The surface we are looking at is a long loop, with some neighbouring helix and strand, on a MobA-like NTP transferase domain-containing protein from unclassified Euryarchaeota. It offers a binder acidic side chains, open backbone, and the rings of tryptophan and proline.

Here is the target: MMIMTTYVILAGGKSSRMKQDKSMMKRGTNRIYQLCKSMGKSSIITLCGDESRIDFFEGEVWPDPTGLRGALDVIKWCFNNIEDRIQLIPCDAFNLEKEALRWLDTFDNATPVDYLGNRQPLLSVISDKEKIDFSANDIRGLFSNIPSVVNEKIAGQFNNFNTEDDLSKLGQSSS

And here is the starting binder, a 113-residue nanobody: QVQLVESGGGLVQPGRSLRLSCAASGYNVGGRYMAWYRQAPGKQRELVASIIIGSSPKYADSVKGRFTISRDNGKNTVYLQMNSLKPEDTAVYYCNVGNNIYWGQGTQVTVSS

Here is the predicted structure of the unmutated complex.
């Protein structure tokens, strides 16, 4: 095995878009798991946040380590403790398909850009952990040294918005 | 192919100790998530203890101070040391690697006078 990629599905976040519908979160995360499984020989780990949610998801599921506060700390922990090349995937990547994952596989280190022109750090692929800015205070800063990559034909696969409300909020605020 | 084999269960009197072992093959226990669960008759399977790299072990409140999870990466084995056993600890004990597919057969622990 020459290069091992671990897919890390982030399913422990505090995003309000999915917390109201446990069935939607389960289906979304399990769809991502099946998508990753279809890629073949990769290791797949779902980070589920609280340990009570371990049985909620398919495949290998880990709770967040004790004492970590929010997605930033969990992602830093992943880069410090998983030696493989890492592909991050948020559980709300509703538009992600196999074509996008195959494309991301062609890069050593990359953060994709969605069809609105925004970087999607939670879809980053990282081989070289030394390029991560562990001193950063937010997720955007964590990946500040990682190249943006653009593929206009598949950029929509990197968006996590399926509703008009989400798009309106982006157009009004960058926060 | 992942295989998990639990051993070390038995019938013991209250207050005694047992050490459970989970031998893994096809899965490297070092650097990954491992857990012990238990299931008593008529009850749901519950988490007893877990261990993950970069963090302290975690325990159910009912076993804190009495049970200790540990691992031996050289033997690819996870242990559960169970001290001061109580009748309420009677259950089939399972090790797991954080999934709903790879469960062992379990090992019975019975605590009775």
């Amino acid at each position: 095995m020459m290069i091992m990629t671990t897919y890390v599905i982030l399913a422990g976040g505090k995003s309000s878009r999915m917390k109201q519908d446990k069935s939607m979160m389960k289906r979304g995360t399990n769809r991502i798991y099946q998508l990753c499984k279809s890629m073949g020989k990769s290791s797949i780990i779902t980070l589920c946040g609280d340990e009570s949610r371990i049985d909620f998801f398919e495949g290998e599921v880990w709770p967040d380590p004790t004492g970590l506060r929010g997605a930033l700390d969990v992602i830093k922990w992943c880069f410090n403790n998983i030696e493989d090349r890492i592909q991050l995937i948020p559980c709300d990547a509703f538009n992600l398909e196999k074509e996008a994952l195959r494309w991301l596989d062609t890069f050593d280190n990359a953060t994709p850009v969605d069809y609105l022109g925004n970087r999607q750090p939670l879809l980053s692929v990282i081989s070289d952990k030394e390029k991560i800015d562990f001193s950063a205070n937010d997720i955007r800063g964590l990946f500040s040294n990682i190249p943006s990559v653009v593929n206009e034909k598949i950029a929509g696969q990197f968006n996590n918005f399926n509703t008009e409300d989400d798009l309106s909020k982006l157009g009004q605020s960058s926060s | 192919q992942v295989q998990l084999v639990e051993s070390g269960g038995g019938l013991v009197q209250p207050g005694r100790s047992l050490r459970l072992s989970c031998a893994a093959s096809g899965y490297n226990v070092g650097g990954r998530y491992m857990a012990w669960y238990r299931q008593a008759p008529g009850k749901q399977r519950e988490l007893v203890a877990s261990i993950i790299i970069g963090s302290s072990p975690k325990y159910a409140d009912s076993v804190k101070g009495r049970f200790t999870i540990s691992r031996d990466n050289g033997k690819n084995t996870v242990y559960l040391q169970m001290n001061s056993l109580k009748p309420e600890d009677t259950a089939v004990y399972y090790c797991n690697v954080g999934n709903n597919i790879y469960w062992g057969q379990g090992t019975q622990v019975t605590v009775s006078s």

Nothing was measured experimentally: all structures and binding effects were predicted by computation. Residues are numbered sequentially along each chain, without an antibody scheme.

At the start, the binder's CDR1 held target Glu60 through Tyr27 and Arg32, while its Tyr33 lay against target Trp62 and Pro63. In CDR2, Ile52 touched target Trp62 and Trp77, and Lys58 paired with target Glu51. In CDR3, Gly98 formed a backbone hydrogen bond with target Val61. A script chose the swaps, applying each set to the best design so far, which I'll call the reference.

## Trial 1: Across the loops

Y27R+Y33H+I53Y+N99R was predicted to make a far worse binder. In the reference, Tyr27 hydrogen-bonded to target Glu60, Tyr33 covered target Trp62 and Pro63, Ile53 met target Trp77 and Asn81, and Asn99 touched target Gly59. The variant could not be placed reliably, so we cannot tell which swap did the damage.

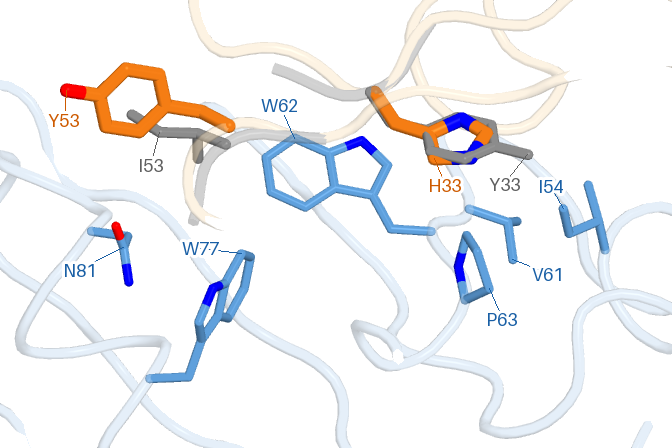
I53Y+Y33H laid onto the reference pose near target Trp62, Pro63, Trp77 and Asn81, with old side chains gray, new ones orange and target residues blue. Only one of the repeated predictions is pictured each time, with dashes for its possible hydrogen bonds; a bond that most other predictions lack is treated as absent in the text.

## Trial 2: Positions 33 and 55

The Y33I+S55N swaps sharply reduced predicted affinity, leaving no dependable binding arrangement. Binder Tyr33 lost the ring it had laid against target Trp62, and Ser55, which had touched target Pro65 and hydrogen-bonded to the Thr66 backbone, grew larger. Either change could have been responsible.

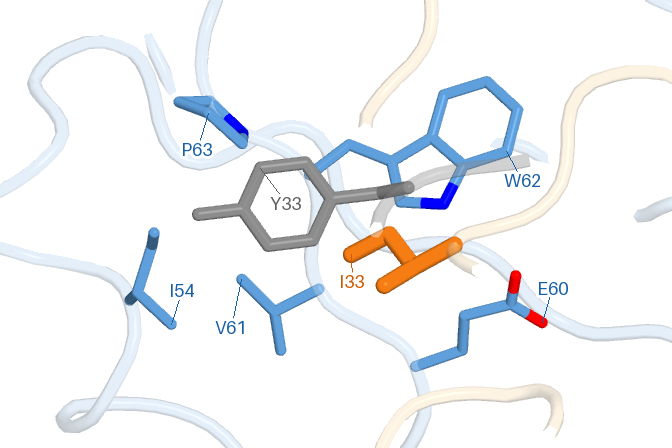
Y33I beside target Ile54, Trp62 and Pro63.

## Trial 3: Position 101

The I101L variant showed improved binding in the prediction and became the reference. Neither isoleucine nor leucine at this CDR3 position kept a lasting contact with the target, so the contacts did not explain the gain.

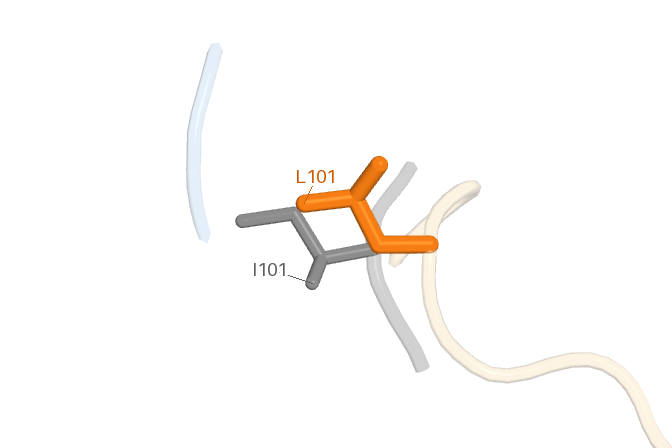
I101L, with no target residue near enough to draw.

## Trial 4: An amide at 54

For G54N, the predicted outcome was a loss of affinity. Binder Gly54, in CDR2, had only grazed target Trp77 and Asn81. Asparagine rested against Asn81 and hydrogen-bonded to it, and binder Ser56 gained a backbone hydrogen bond to target Thr66. Perhaps those bonds did not repay the cost of replacing glycine, which allows backbone shapes that other residues resist.

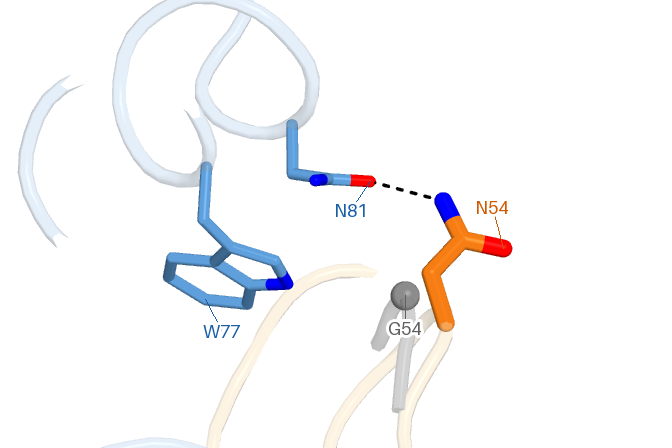
G54N next to target Trp77 and Asn81.

## Trial 5: Positions 30 and 99

Introducing G30R+N99G greatly raised predicted affinity, and both swaps were carried forward. Position 30, in CDR1, had no stable target contact before or after. In CDR3, Asn99 had merely brushed target Gly59 and Glu60, whereas Gly99 made a backbone-to-backbone hydrogen bond with target Val61.

The neighbours joined in: binder Asn100 hydrogen-bonded to target Asp55, and binder Leu101 settled against target Gly59 and Glu60. Glycine plausibly let CDR3 lie closer, although neither swap was tested alone.

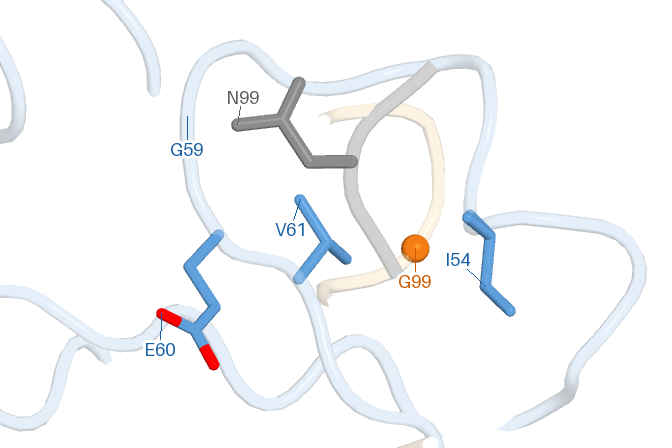
N99G alongside target Gly59, Glu60 and Val61.

## Trial 6: Polar side chains

Y33Q+G54T+S55N+G98N came out as a far worse binder computationally, with no trustworthy placement. Binder Tyr33 had by now been touching target Ile54 as well as Trp62 and Pro63, a nonpolar patch that glutamine might cover poorly. The other swaps altered binder Gly54 near target Trp77, Ser55 on target Pro65, and Gly98 at target Val61, so the cause stayed open.

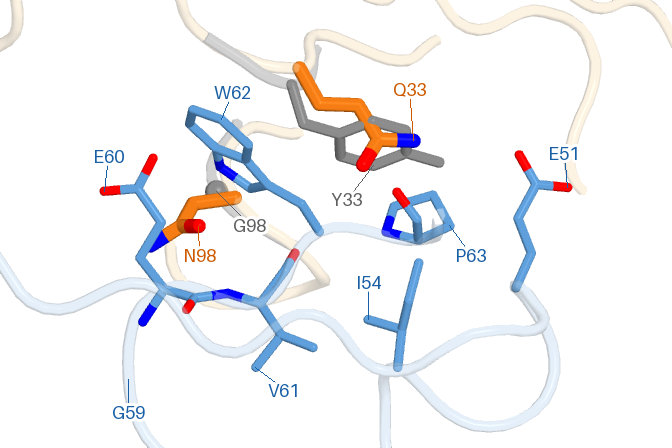
Y33Q+G98N overlaid on the reference pose, near target Ile54, Val61, Trp62 and Pro63.

## Trial 7: An acid at 54

The G54D swap strongly reduced predicted affinity. Where glycine had skimmed target Trp77 and Asn81, aspartate found no steady partner. Binder Ile53 gained packing against target Trp77, but binder Ser55 left target Pro65. As with asparagine, the loop as it then stood seemed to accommodate a side chain here poorly.

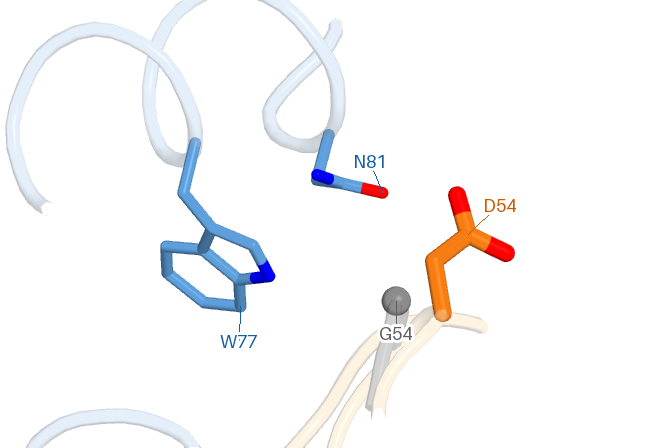
G54D with target Trp77 and Asn81.

## Trial 8: Positions 52 and 57

The I52W+P57T variant showed much weaker modelled binding. Binder Ile52 had rested on target Trp62 and Trp77. Tryptophan spread over target Pro63, Asp64, Pro65 and Trp77 and hydrogen-bonded to the Pro63 backbone, while binder position 57 stayed without a lasting contact.

Nearby, binder Ile53 gained packing on both target tryptophans but lost its backbone hydrogen bond to Trp77. Binder Tyr33 let go of target Ile54, and Ser55 of target Pro65. The big ring may have displaced its neighbours, or losing proline may have loosened CDR2.

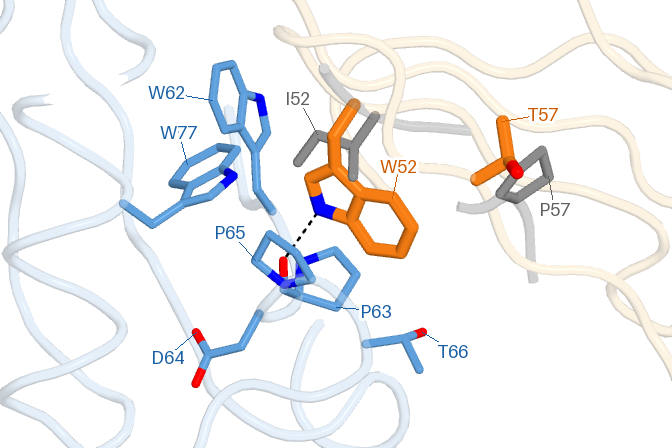
I52W+P57T beside the target stretch from Trp62 to Thr66, and Trp77.

## Trial 9: Threonines

For N28T+P57T, the prediction was a large loss of affinity. Neither original binder residue had held the target. Thr28 did not either, and Thr57 only brushed target Thr66. The contacts offered no explanation.

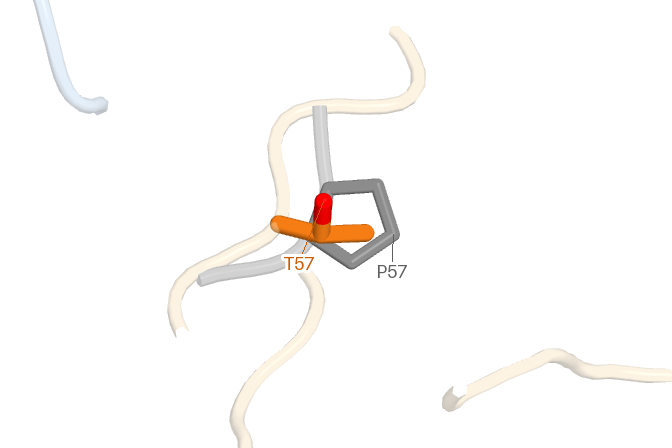
P57T, with no target residue within drawing distance.

## Trial 10: More hydrophobic side chains

Introducing Y27F+Y33F+S50I+N100Y lowered predicted affinity steeply and left the pose uncertain. Phenylalanine kept each tyrosine's ring but dropped its hydroxyl, which could have cost Tyr27's hydrogen bond to target Glu60. Binder Asn100, the partner of target Asp55, was also replaced, and bulk was added at Ser50, which had made no regular contact. These effects could not be separated.

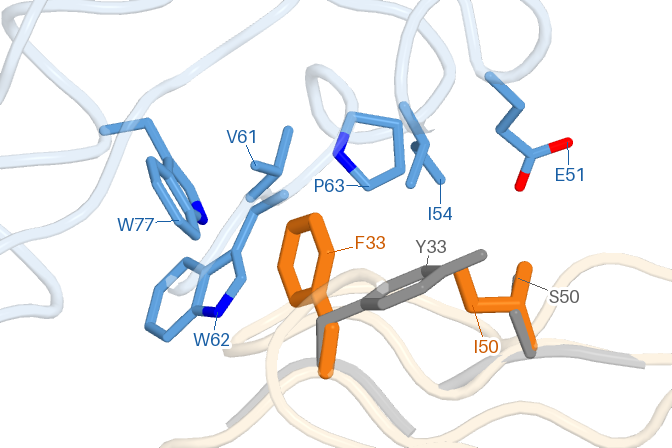
Y33F+S50I superimposed on the reference pose, near target Glu51, Ile54, Trp62 and Pro63.

## Trial 11: Along CDR2

I52W+I53G+G54D+P57T was predicted to make a better binder, and it became the reference. Trp52 again covered target Pro63 through Pro65 and Trp77, hydrogen-bonding to the Pro63 backbone. Gly53 gave up isoleucine's hold on target Trp77 and Asn81, but Asp54 now leaned on Trp77 and hydrogen-bonded to it. Thr57 grazed target Thr66.

Elsewhere, binder Arg32 gained a hydrogen bond to target Ser43. Binder Ser55 left target Pro65, and Gly98 and Gly99 lost their backbone bonds to target Val61.

Notice that every swap here except I53G had already appeared in a much poorer design. Glycine at 53 may have supplied the room or flexibility that Trp52 and Asp54 needed, but the credit belongs to the combination.

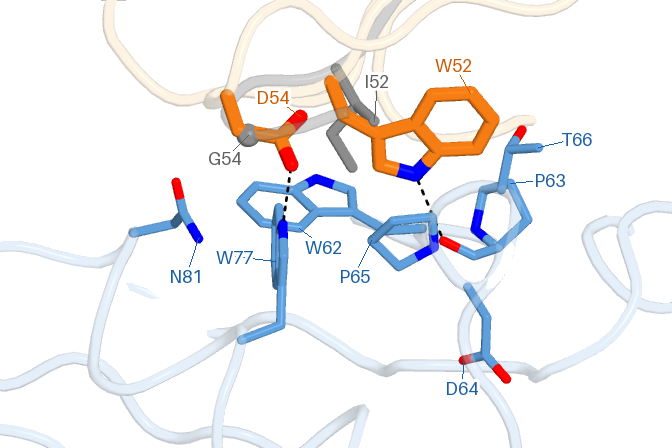
I52W+G54D among target Pro63, Asp64, Pro65, Trp77 and Asn81.

## Trial 12: Charges and small residues

The G31A+Y33D+S56G+G98R swaps severely reduced computed affinity, and no convincing complex emerged. Binder Gly31, Ser56 and Gly98 had touched the target only lightly, whereas Tyr33 had sat on target Trp62 and Pro63. Aspartate would be expected to suit those rings badly, though arginine might also have crowded the target loop around Glu60.

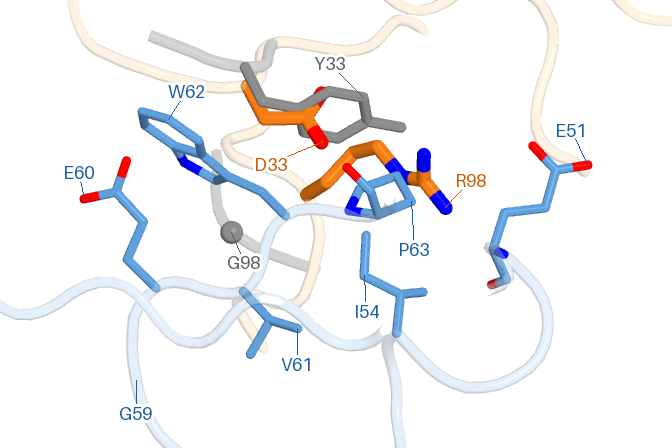
Y33D+G98R laid onto the reference pose, beside target Gly59 through Pro63.

## Trial 13: Position 31

The G31L variant showed essentially unchanged predicted binding and was not kept. Glycine had brushed target Trp62, and leucine reached target Glu83 instead, while binder Arg32 lost its hydrogen bond to target Ser43. Gain and loss may have cancelled.

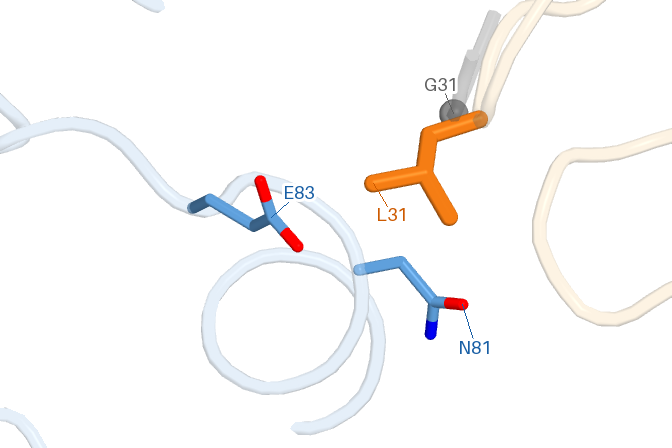
G31L near target Asn81 and Glu83.

## Trial 14: Positions 33 and 53

For Y33L+G53F, the predicted outcome was a heavy loss of affinity, without a reliable pose. Leucine removed the aromatic ring facing target Trp62 and Pro63, and phenylalanine put bulk where Gly53 had skimmed target Trp77 and Asn81. Either could have spoiled the fit.

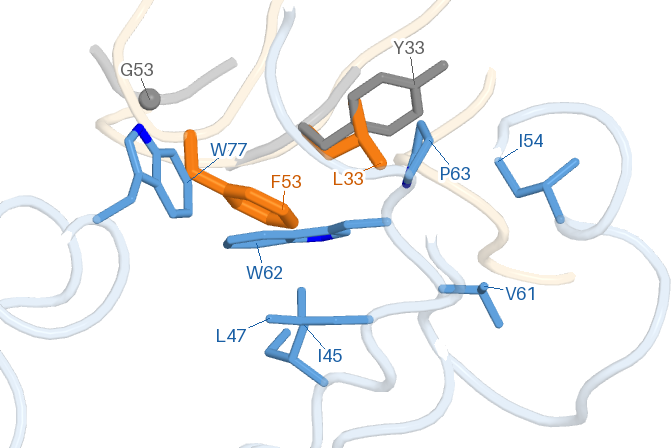
Y33L+G53F overlaid on the reference pose, with target Trp62, Pro63 and Trp77.

## Trial 15: CDR1 and CDR2

Introducing N28D+G31R+W52V+S55D greatly lowered predicted affinity. Neither new aspartate engaged the target. Arg31, replacing a glycine that had hardly touched it, met target Asn81 and formed a salt bridge with Glu83. Binder Tyr33 and Ser50 gained hydrogen bonds to target Glu51, and Ser56 reached target Pro65.

However, Val52, while touching target Trp62, Pro65 and Trp77, lacked tryptophan's bond to the Pro63 backbone. Binder Asp54 lost target Trp77, and Arg32 lost target Ser43. Those losses may have outweighed the new polar contacts, which must compete with water.

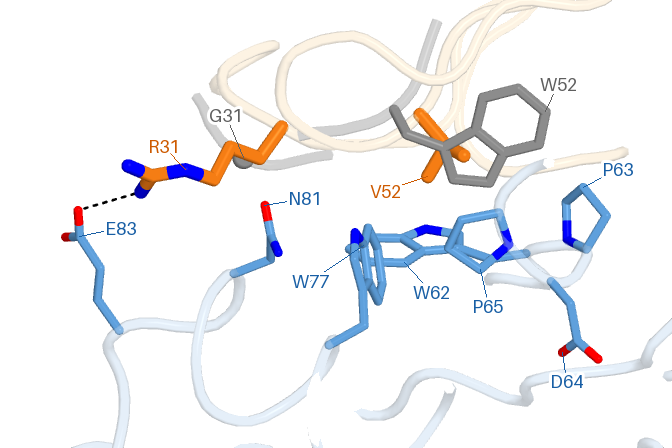
W52V+G31R with target Trp62, Pro65, Trp77, Asn81 and Glu83.

## What the predictions favored

The best design came from trial 11 and was predicted to bind far better than the start, with a confidently modelled interface. It carried G30R+I52W+I53G+G54D+P57T+N99G+I101L.

Here is its sequence: QVQLVESGGGLVQPGRSLRLSCAASGYNVRGRYMAWYRQAPGKQRELVASIWGDSSTKYADSVKGRFTISRDNGKNTVYLQMNSLKPEDTAVYYCNVGGNLYWGQGTQVTVSS

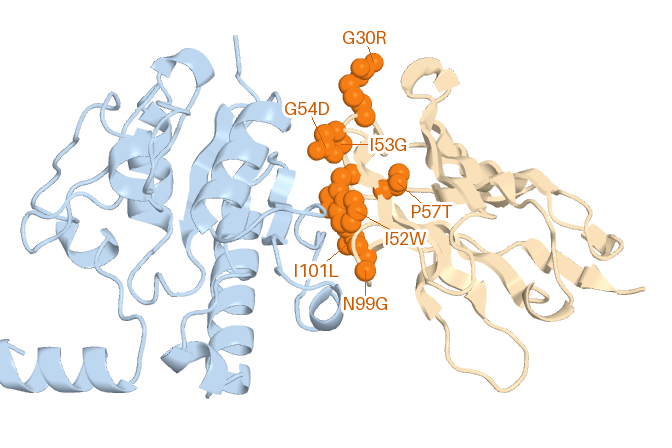
The final complex, with the target pale blue, the binder pale orange and side chains that differ from the start as orange spheres.

So what did this target want? The favored designs gave its acids polar or positive partners: binder Tyr27 and Arg32 at target Glu60, and Lys58 at target Glu51. They also kept Tyr33 against target Trp62 and Pro63. Every variant replacing that tyrosine lost a reliable pose, although it was never swapped alone.

In CDR2, the predictions favored a package: a large aromatic hydrogen-bond donor at 52 along target Pro63 through Pro65, glycine at 53, and aspartate at 54 against target Trp77, accompanied by Thr57. In CDR3, they favored glycines at 98 and 99, with nonpolar Val97 and Leu101 against the target loop around Glu60.

The predictions argued against replacing Tyr33, adding a side chain at binder position 54 while 53 remained bulky, and taking the CDR2 package apart. New contacts alone were a poor guide, since several variants gained them and still lost predicted affinity.